User: A tryptophan on one helix stands out at this site, with small residues and an isoleucine nearby. The target is a DUF3572 family protein from Phaeovulum, possibly one domain of it.

Target sequence: MRIGQDTAEDLAASATIWLAGDPEIAGGFLSATGLAPEDLAQVAGDRGFLLAVLDYLLQRDDWVLAFARDQGIDPALPMLARQVLAGRAGMNWT

Starting nanobody: QVQLVESGGGLVQAGGSLRLSCAASGSIDDILAMGWYRQAPGKQRELVAAILDFDLIIYADSVKGRFTLSRDNAKNTVYLQMNSLKPEDTAVYYCNVRTYESYWGQGTQVTVSS

How should I read the trials?

Advisor: Every structure and binding outcome here is a prediction, with no measurement behind it. Each trial mutates the parent sequence, meaning the best design so far, and is compared with it. Numbering runs sequentially along each chain, without an antibody scheme.

User: Which direction does affinity move with L52Y and F54Q in CDR2?

Advisor: Downward, by prediction. In the parent sequence, L52 packs against target I17 and A20, and F54 against target P37. The variant has no reliable pose. A bulkier ring and a polar amide may suit these nonpolar contacts poorly, but their effects can't be separated. Neither is kept.

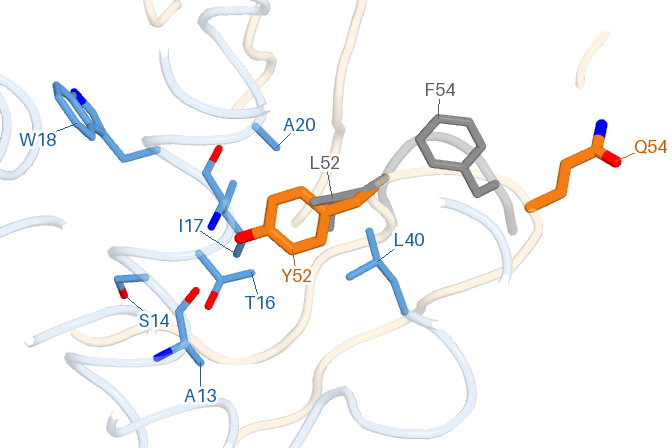
L52Y and F54Q laid onto the parent pose near target I17, A20 and L40, with old side chains gray, new ones orange and target residues blue. Dashes in these pictures mark polar contacts in a single prediction; the text counts only contacts that most of the models share.

User: R98M with S102N in CDR3: good idea or bad idea for binding?

Advisor: Bad idea; predicted binding drops. R98 lies against target W18 and G21, hydrogen-bonds to the W18 backbone and forms a salt bridge with target D70. S102 also hydrogen-bonds to D70. No dependable pose emerges, perhaps because both polar anchors change together. The parent sequence stays.

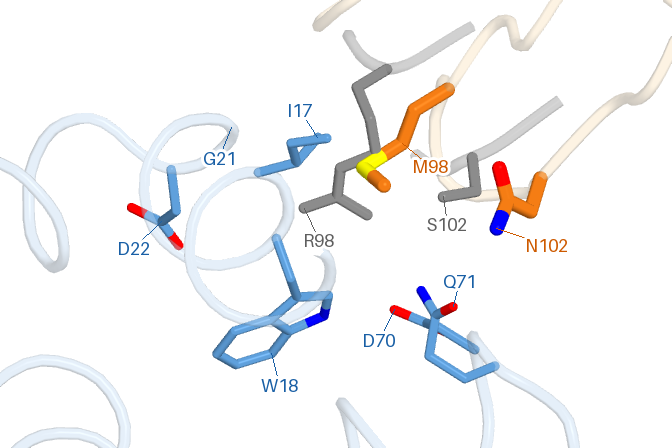
R98M and S102N near target W18, G21 and D70.

User: In your opinion, do Y100L and S102N push affinity up or down?

Advisor: Down, the prediction says, and both are dropped. Y100 in CDR3 only grazes target G21, while S102 bonds to target D70. The pose is again uncertain. S102N appears in both of these CDR3 variants, which casts suspicion on it without isolating it.

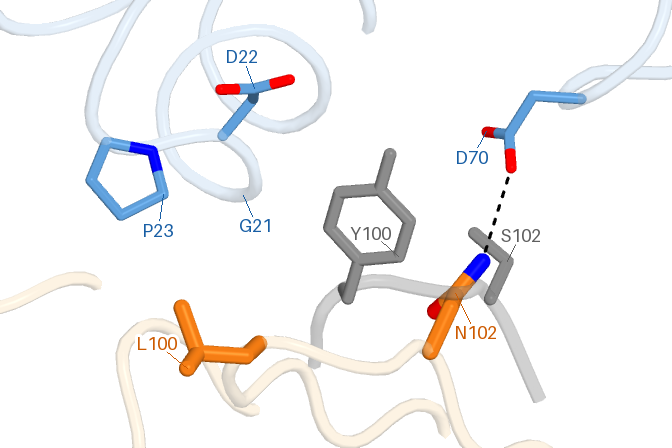
Y100L and S102N near target G21, P23 and D70.

User: Which way does affinity go with I58M and Y100L?

Advisor: Upward, as modelled. In CDR2, I58 packs against target T16 and I17; the longer, flexible methionine keeps T16 and trades I17 for A13 and A44. L100 gains a nonpolar contact with target P23, and binder D61 now touches target D6. Either mutation could be responsible, and both enter the parent sequence.

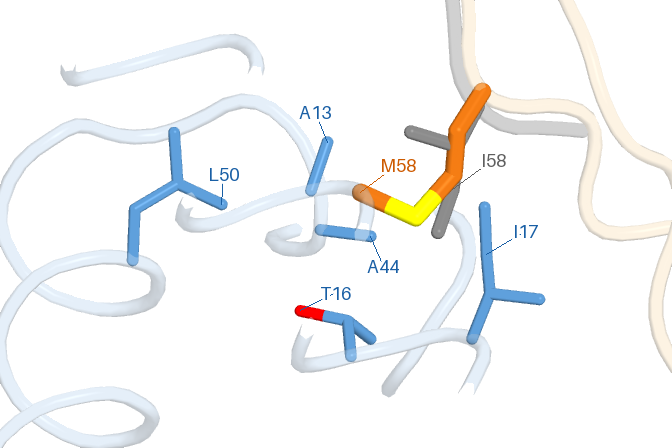
I58M near target A13, T16, I17 and A44.

User: Is L52I with S102D a good idea or a bad one?

Advisor: A bad one; predicted binding falls sharply, with no reliable pose. L52 rests on target I17, where isoleucine's earlier branch may fit differently. Aspartate at 102 would put a negative charge beside target D70, serine's hydrogen-bond partner, so repulsion is plausible. Both are discarded.

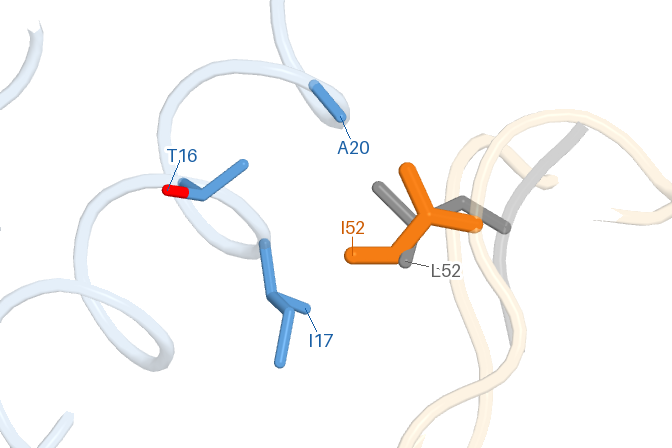
L52I laid onto the parent pose near target T16, I17 and A20.

User: What's your view of L56V with L100K, up or down?

Advisor: Up, by prediction, and both carry forward. The shorter valine in CDR2 keeps target L40 and A41 but lets go of A44. K100 gives up target P23 and just brushes G21. Binder R98 gains packing on G21 while losing its salt bridge to target D70. These contacts don't explain the gain, though they suggest the salt bridge is dispensable.

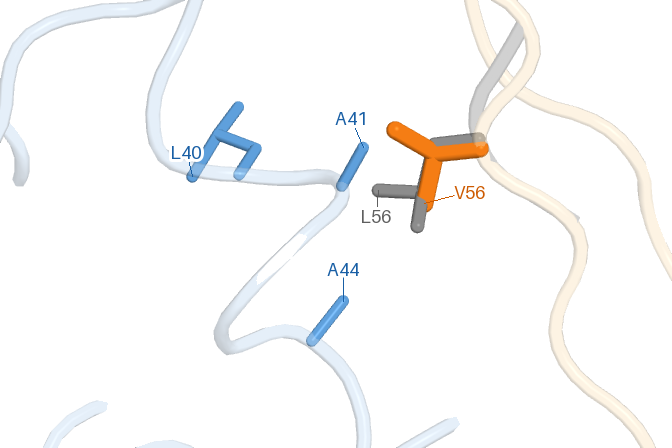
L56V near target L40, A41 and A44.

User: Where does affinity move with F54M and R98N?

Advisor: Nowhere; the prediction stays about level. Methionine, also nonpolar, takes over phenylalanine's contact with target P37. The shorter N98 keeps target G21 but loses both the packing and the hydrogen bond with W18. Arginine seems replaceable, unless the two effects cancel. The parent sequence is retained.

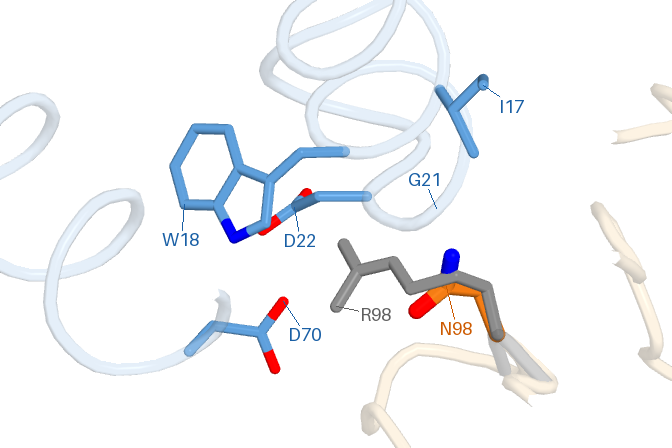
R98N near target W18, G21 and D70.

User: L32V alone, in CDR1: good idea or bad?

Advisor: Good idea; computed affinity rises. Leucine lies against target G21 and P23, whereas valine settles on A20. Binder W104 loses its packing on target D70. As the only mutation, L32V earns the credit, perhaps because a compact side chain fits closer to the helix end. It is kept.

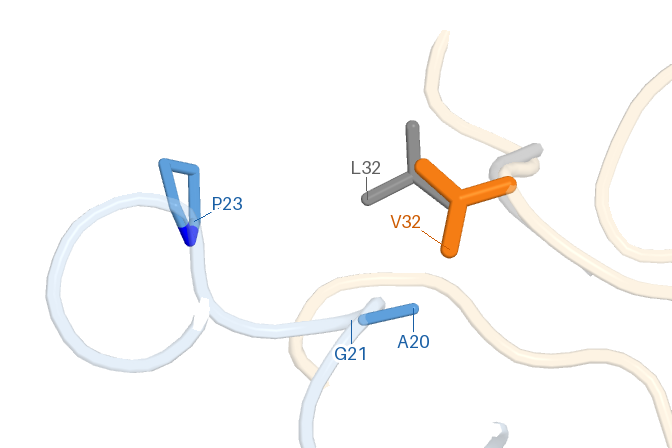
L32V near target A20, G21 and P23.

User: Would you say V32I and L52D push affinity up or down?

Advisor: Far down, in the prediction, with no trustworthy pose. Isoleucine adds a carbon where V32 meets target A20. The likelier problem is aspartate replacing the leucine on target I17, since burying a charge against a hydrocarbon side chain is costly. Neither is adopted.

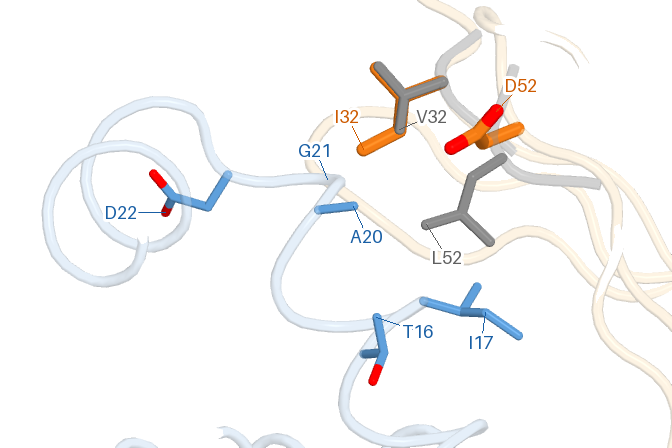
V32I and L52D laid onto the parent pose near target I17, A20 and G21.

User: Which direction does affinity take with A33L and Y59F?

Advisor: Steeply downward, as computed, so both are dropped. A33 in CDR1 only grazes target I17, and Y59 in CDR2 only grazes target D10. The variant has no reliable pose. Such light contacts explain little, though leucine may lack room and phenylalanine removes a hydroxyl.

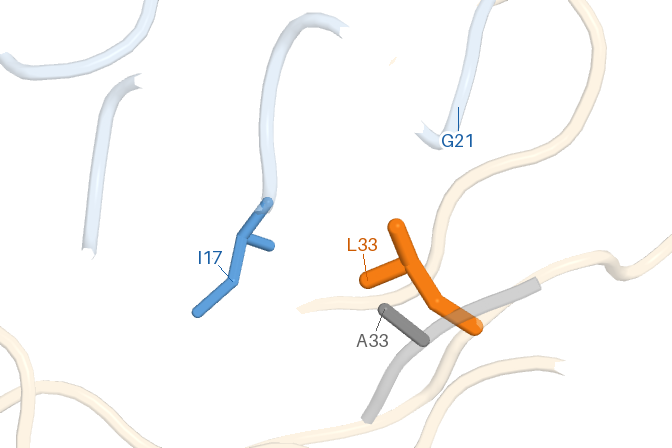
A33L near target I17 and G21.

User: A50S with V56Y in CDR2: good or bad for binding?

Advisor: Bad; predicted binding drops a long way, and the pose is uncertain. A50 packs against target I17, and V56 against target L40 and A41. Serine brings a hydroxyl to a nonpolar contact, and tyrosine may be too large for valine's place. The parent sequence stands.

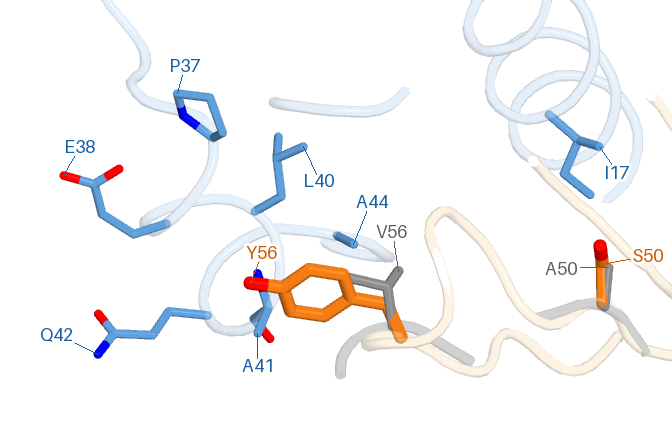
V56Y and A50S laid onto the parent pose near target I17, L40 and A41.

User: And your opinion of V32F with A50L, up or down?

Advisor: Down by a large predicted margin, with no dependable pose. V32 on target A20 and A50 on target I17 are both small side chains against the same helix. The replacements remain hydrophobic, so crowding is a reasonable guess. Neither is kept.

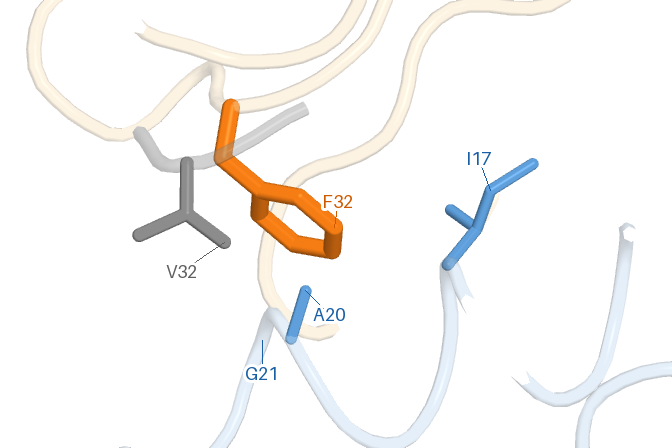
V32F near target I17, A20 and G21.

User: How does affinity move with D29S and M58V?

Advisor: Upward, by prediction, and both join the parent sequence. Position 29 in CDR1 has no steady target contact either way. M58 packs against target A13 and T16, while valine only brushes A13, V43 and A44. Binder F54 gains target E38, A50 loses target I17, and D61 is no longer close to the like charges of target E9 and D10. Less repulsion may help, especially with D29's charge gone, but neither mutation is isolated.

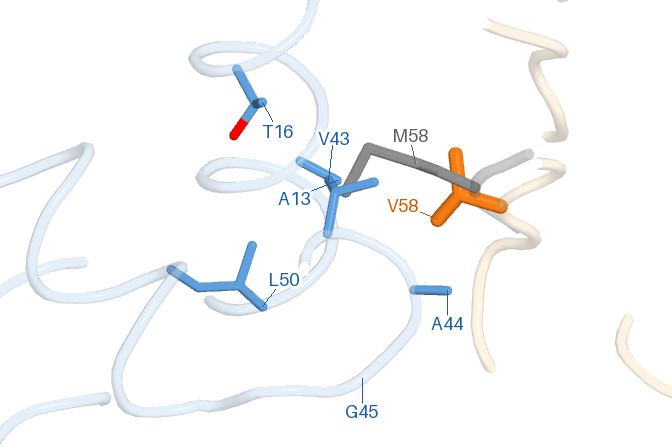
M58V near target A13, T16, V43 and A44.

User: V32M with F54Y: good idea or bad idea?

Advisor: Bad idea; modelled binding falls heavily. M32 keeps target A20 and adds G21, while Y54 keeps phenylalanine's partners, target P37 and E38. Binder L47, A50 and V56 gain packing, though R98 loses target I17. The contacts don't account for so large a drop, and the mutations are discarded.

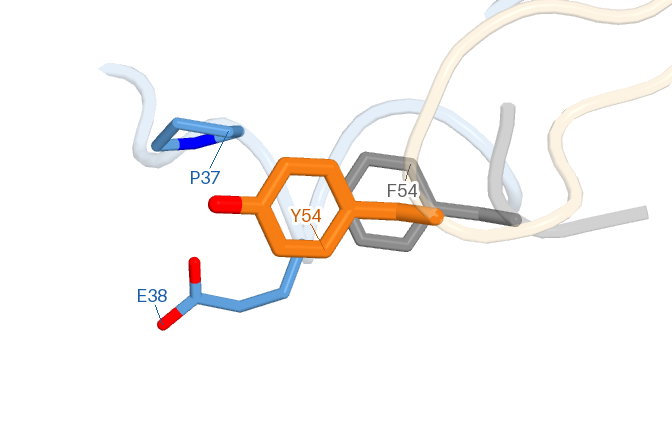
F54Y near target P37 and E38.

User: Do you expect F54N and V56L to push affinity up or down?

Advisor: Down, according to the prediction. The small, polar asparagine gives up target P37 and E38 and only skims A41. Leucine at 56 touches A41 just as valine does, and binder L52 loses target I17. Lost hydrophobic packing is a plausible cause. The parent sequence stays.

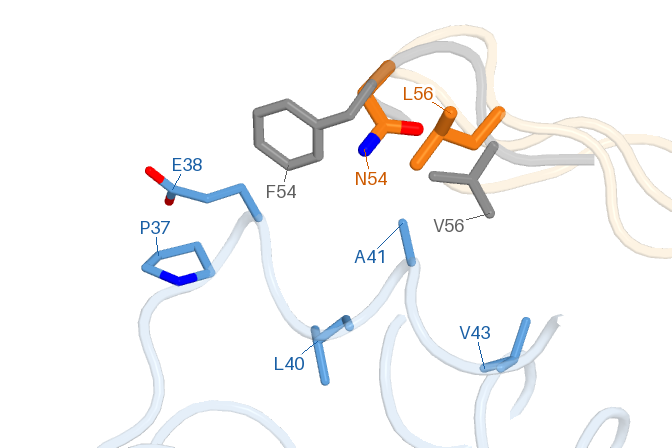
V56L and F54N near target P37, E38 and A41.

User: Which way do V32M and V58A move affinity?

Advisor: Sharply downward, as predicted. M32 shifts from target A20 to G21, and alanine loses valine's light contacts. Binder L47 and A50 gain packing, but F54, R98 and W104 lose target E38, I17 and Q71 respectively, and D61 nears target E9 again. V32M now features in two large drops, making it a suspect. Neither mutation is kept.

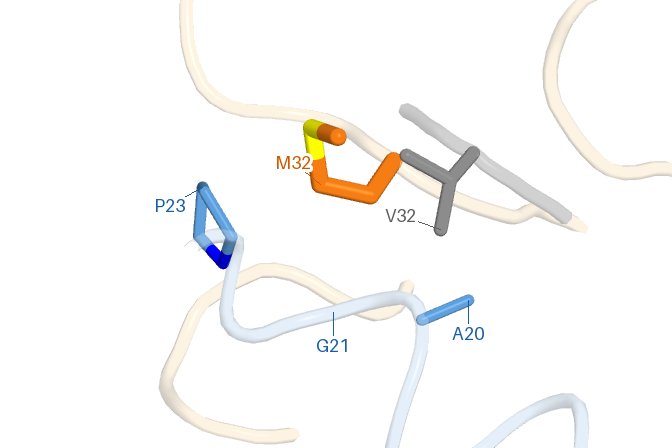
V32M near target A20, G21 and P23.

User: Is A33Y with S102H good or bad for binding?

Advisor: Bad; expected binding drops steeply, with no reliable pose. Tyrosine puts a large ring where A33 grazes target I17, and histidine replaces the serine bonded to target D70. Both positions may simply lack space. The parent sequence is unchanged.

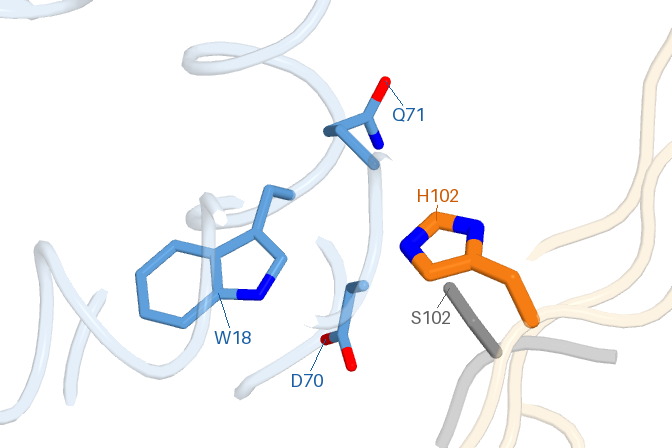
S102H near target W18, D70 and Q71.

User: What's your opinion of F54I with R98Q, up or down?

Advisor: Up, by prediction, and both are kept. Isoleucine moves from target P37 and E38 to the nonpolar L40 and A41. Q98 still packs against target I17 and W18, without arginine's G21 contact or hydrogen bond to W18. Binder V32 gains G21, and Y37 gains target S14 and Q71. Meanwhile L52 loses I17, and S102 and W104 lose hydrogen bonds to target D70. Better packing may outweigh those losses, but the credit is shared.

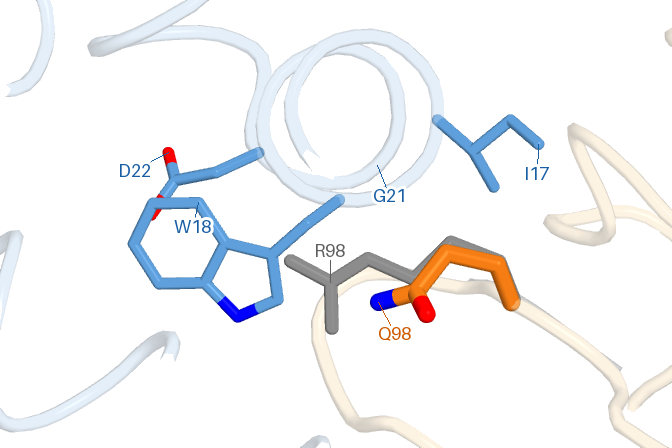
R98Q near target I17, W18 and G21.

User: Which design comes out best overall?

Advisor: That last variant, which is predicted to bind far better than the start and has a confidently modelled interface. It carries D29S, L32V, F54I, L56V, I58V, R98Q and Y100K.

Final sequence: QVQLVESGGGLVQAGGSLRLSCAASGSISDIVAMGWYRQAPGKQRELVAAILDIDVIVYADSVKGRFTLSRDNAKNTVYLQMNSLKPEDTAVYYCNVQTKESYWGQGTQVTVSS

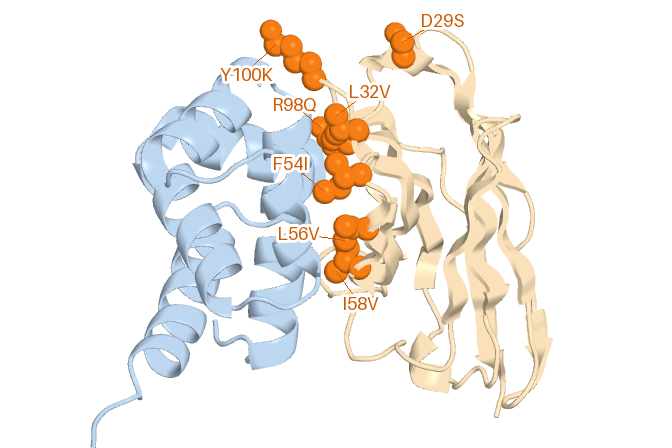
The final complex, with the target pale blue, the binder pale orange and side chains that differ from the start as orange spheres.

User: So what does this target want from a binder?

Advisor: The predictions favor compact hydrophobic side chains against its helices. Binder V32 covers target A20 and G21, the clearest lesson because that mutation is tested alone. In CDR2, L52, I54, V56 and V58 cover target L40, A41, V43 and A44.

In CDR3, a neutral glutamine at 98 can pack against target I17 and W18 without a salt bridge. K100 makes a backbone hydrogen bond with target G21 and touches D22, while the small S102 sits against target D70.

The unchanged framework also contributes. Binder Y37 meets target S14 and Q71, Q44 meets I73 and L77 and bonds to the D74 backbone, and W104 touches Q71 and bonds to the D70 backbone.

The predictions disfavor variants with side chains larger than valine at 32, bulk at 33 or 50, tyrosine at 56, polar groups at 54, or any of the tested replacements for L52 and S102. These warnings come mostly from paired mutations, so they are inferences. Extra negative charge near the target's acidic residues also looks unwise, and binder D61 remains close to target D6 and E9, a possible repulsion that no trial tests directly.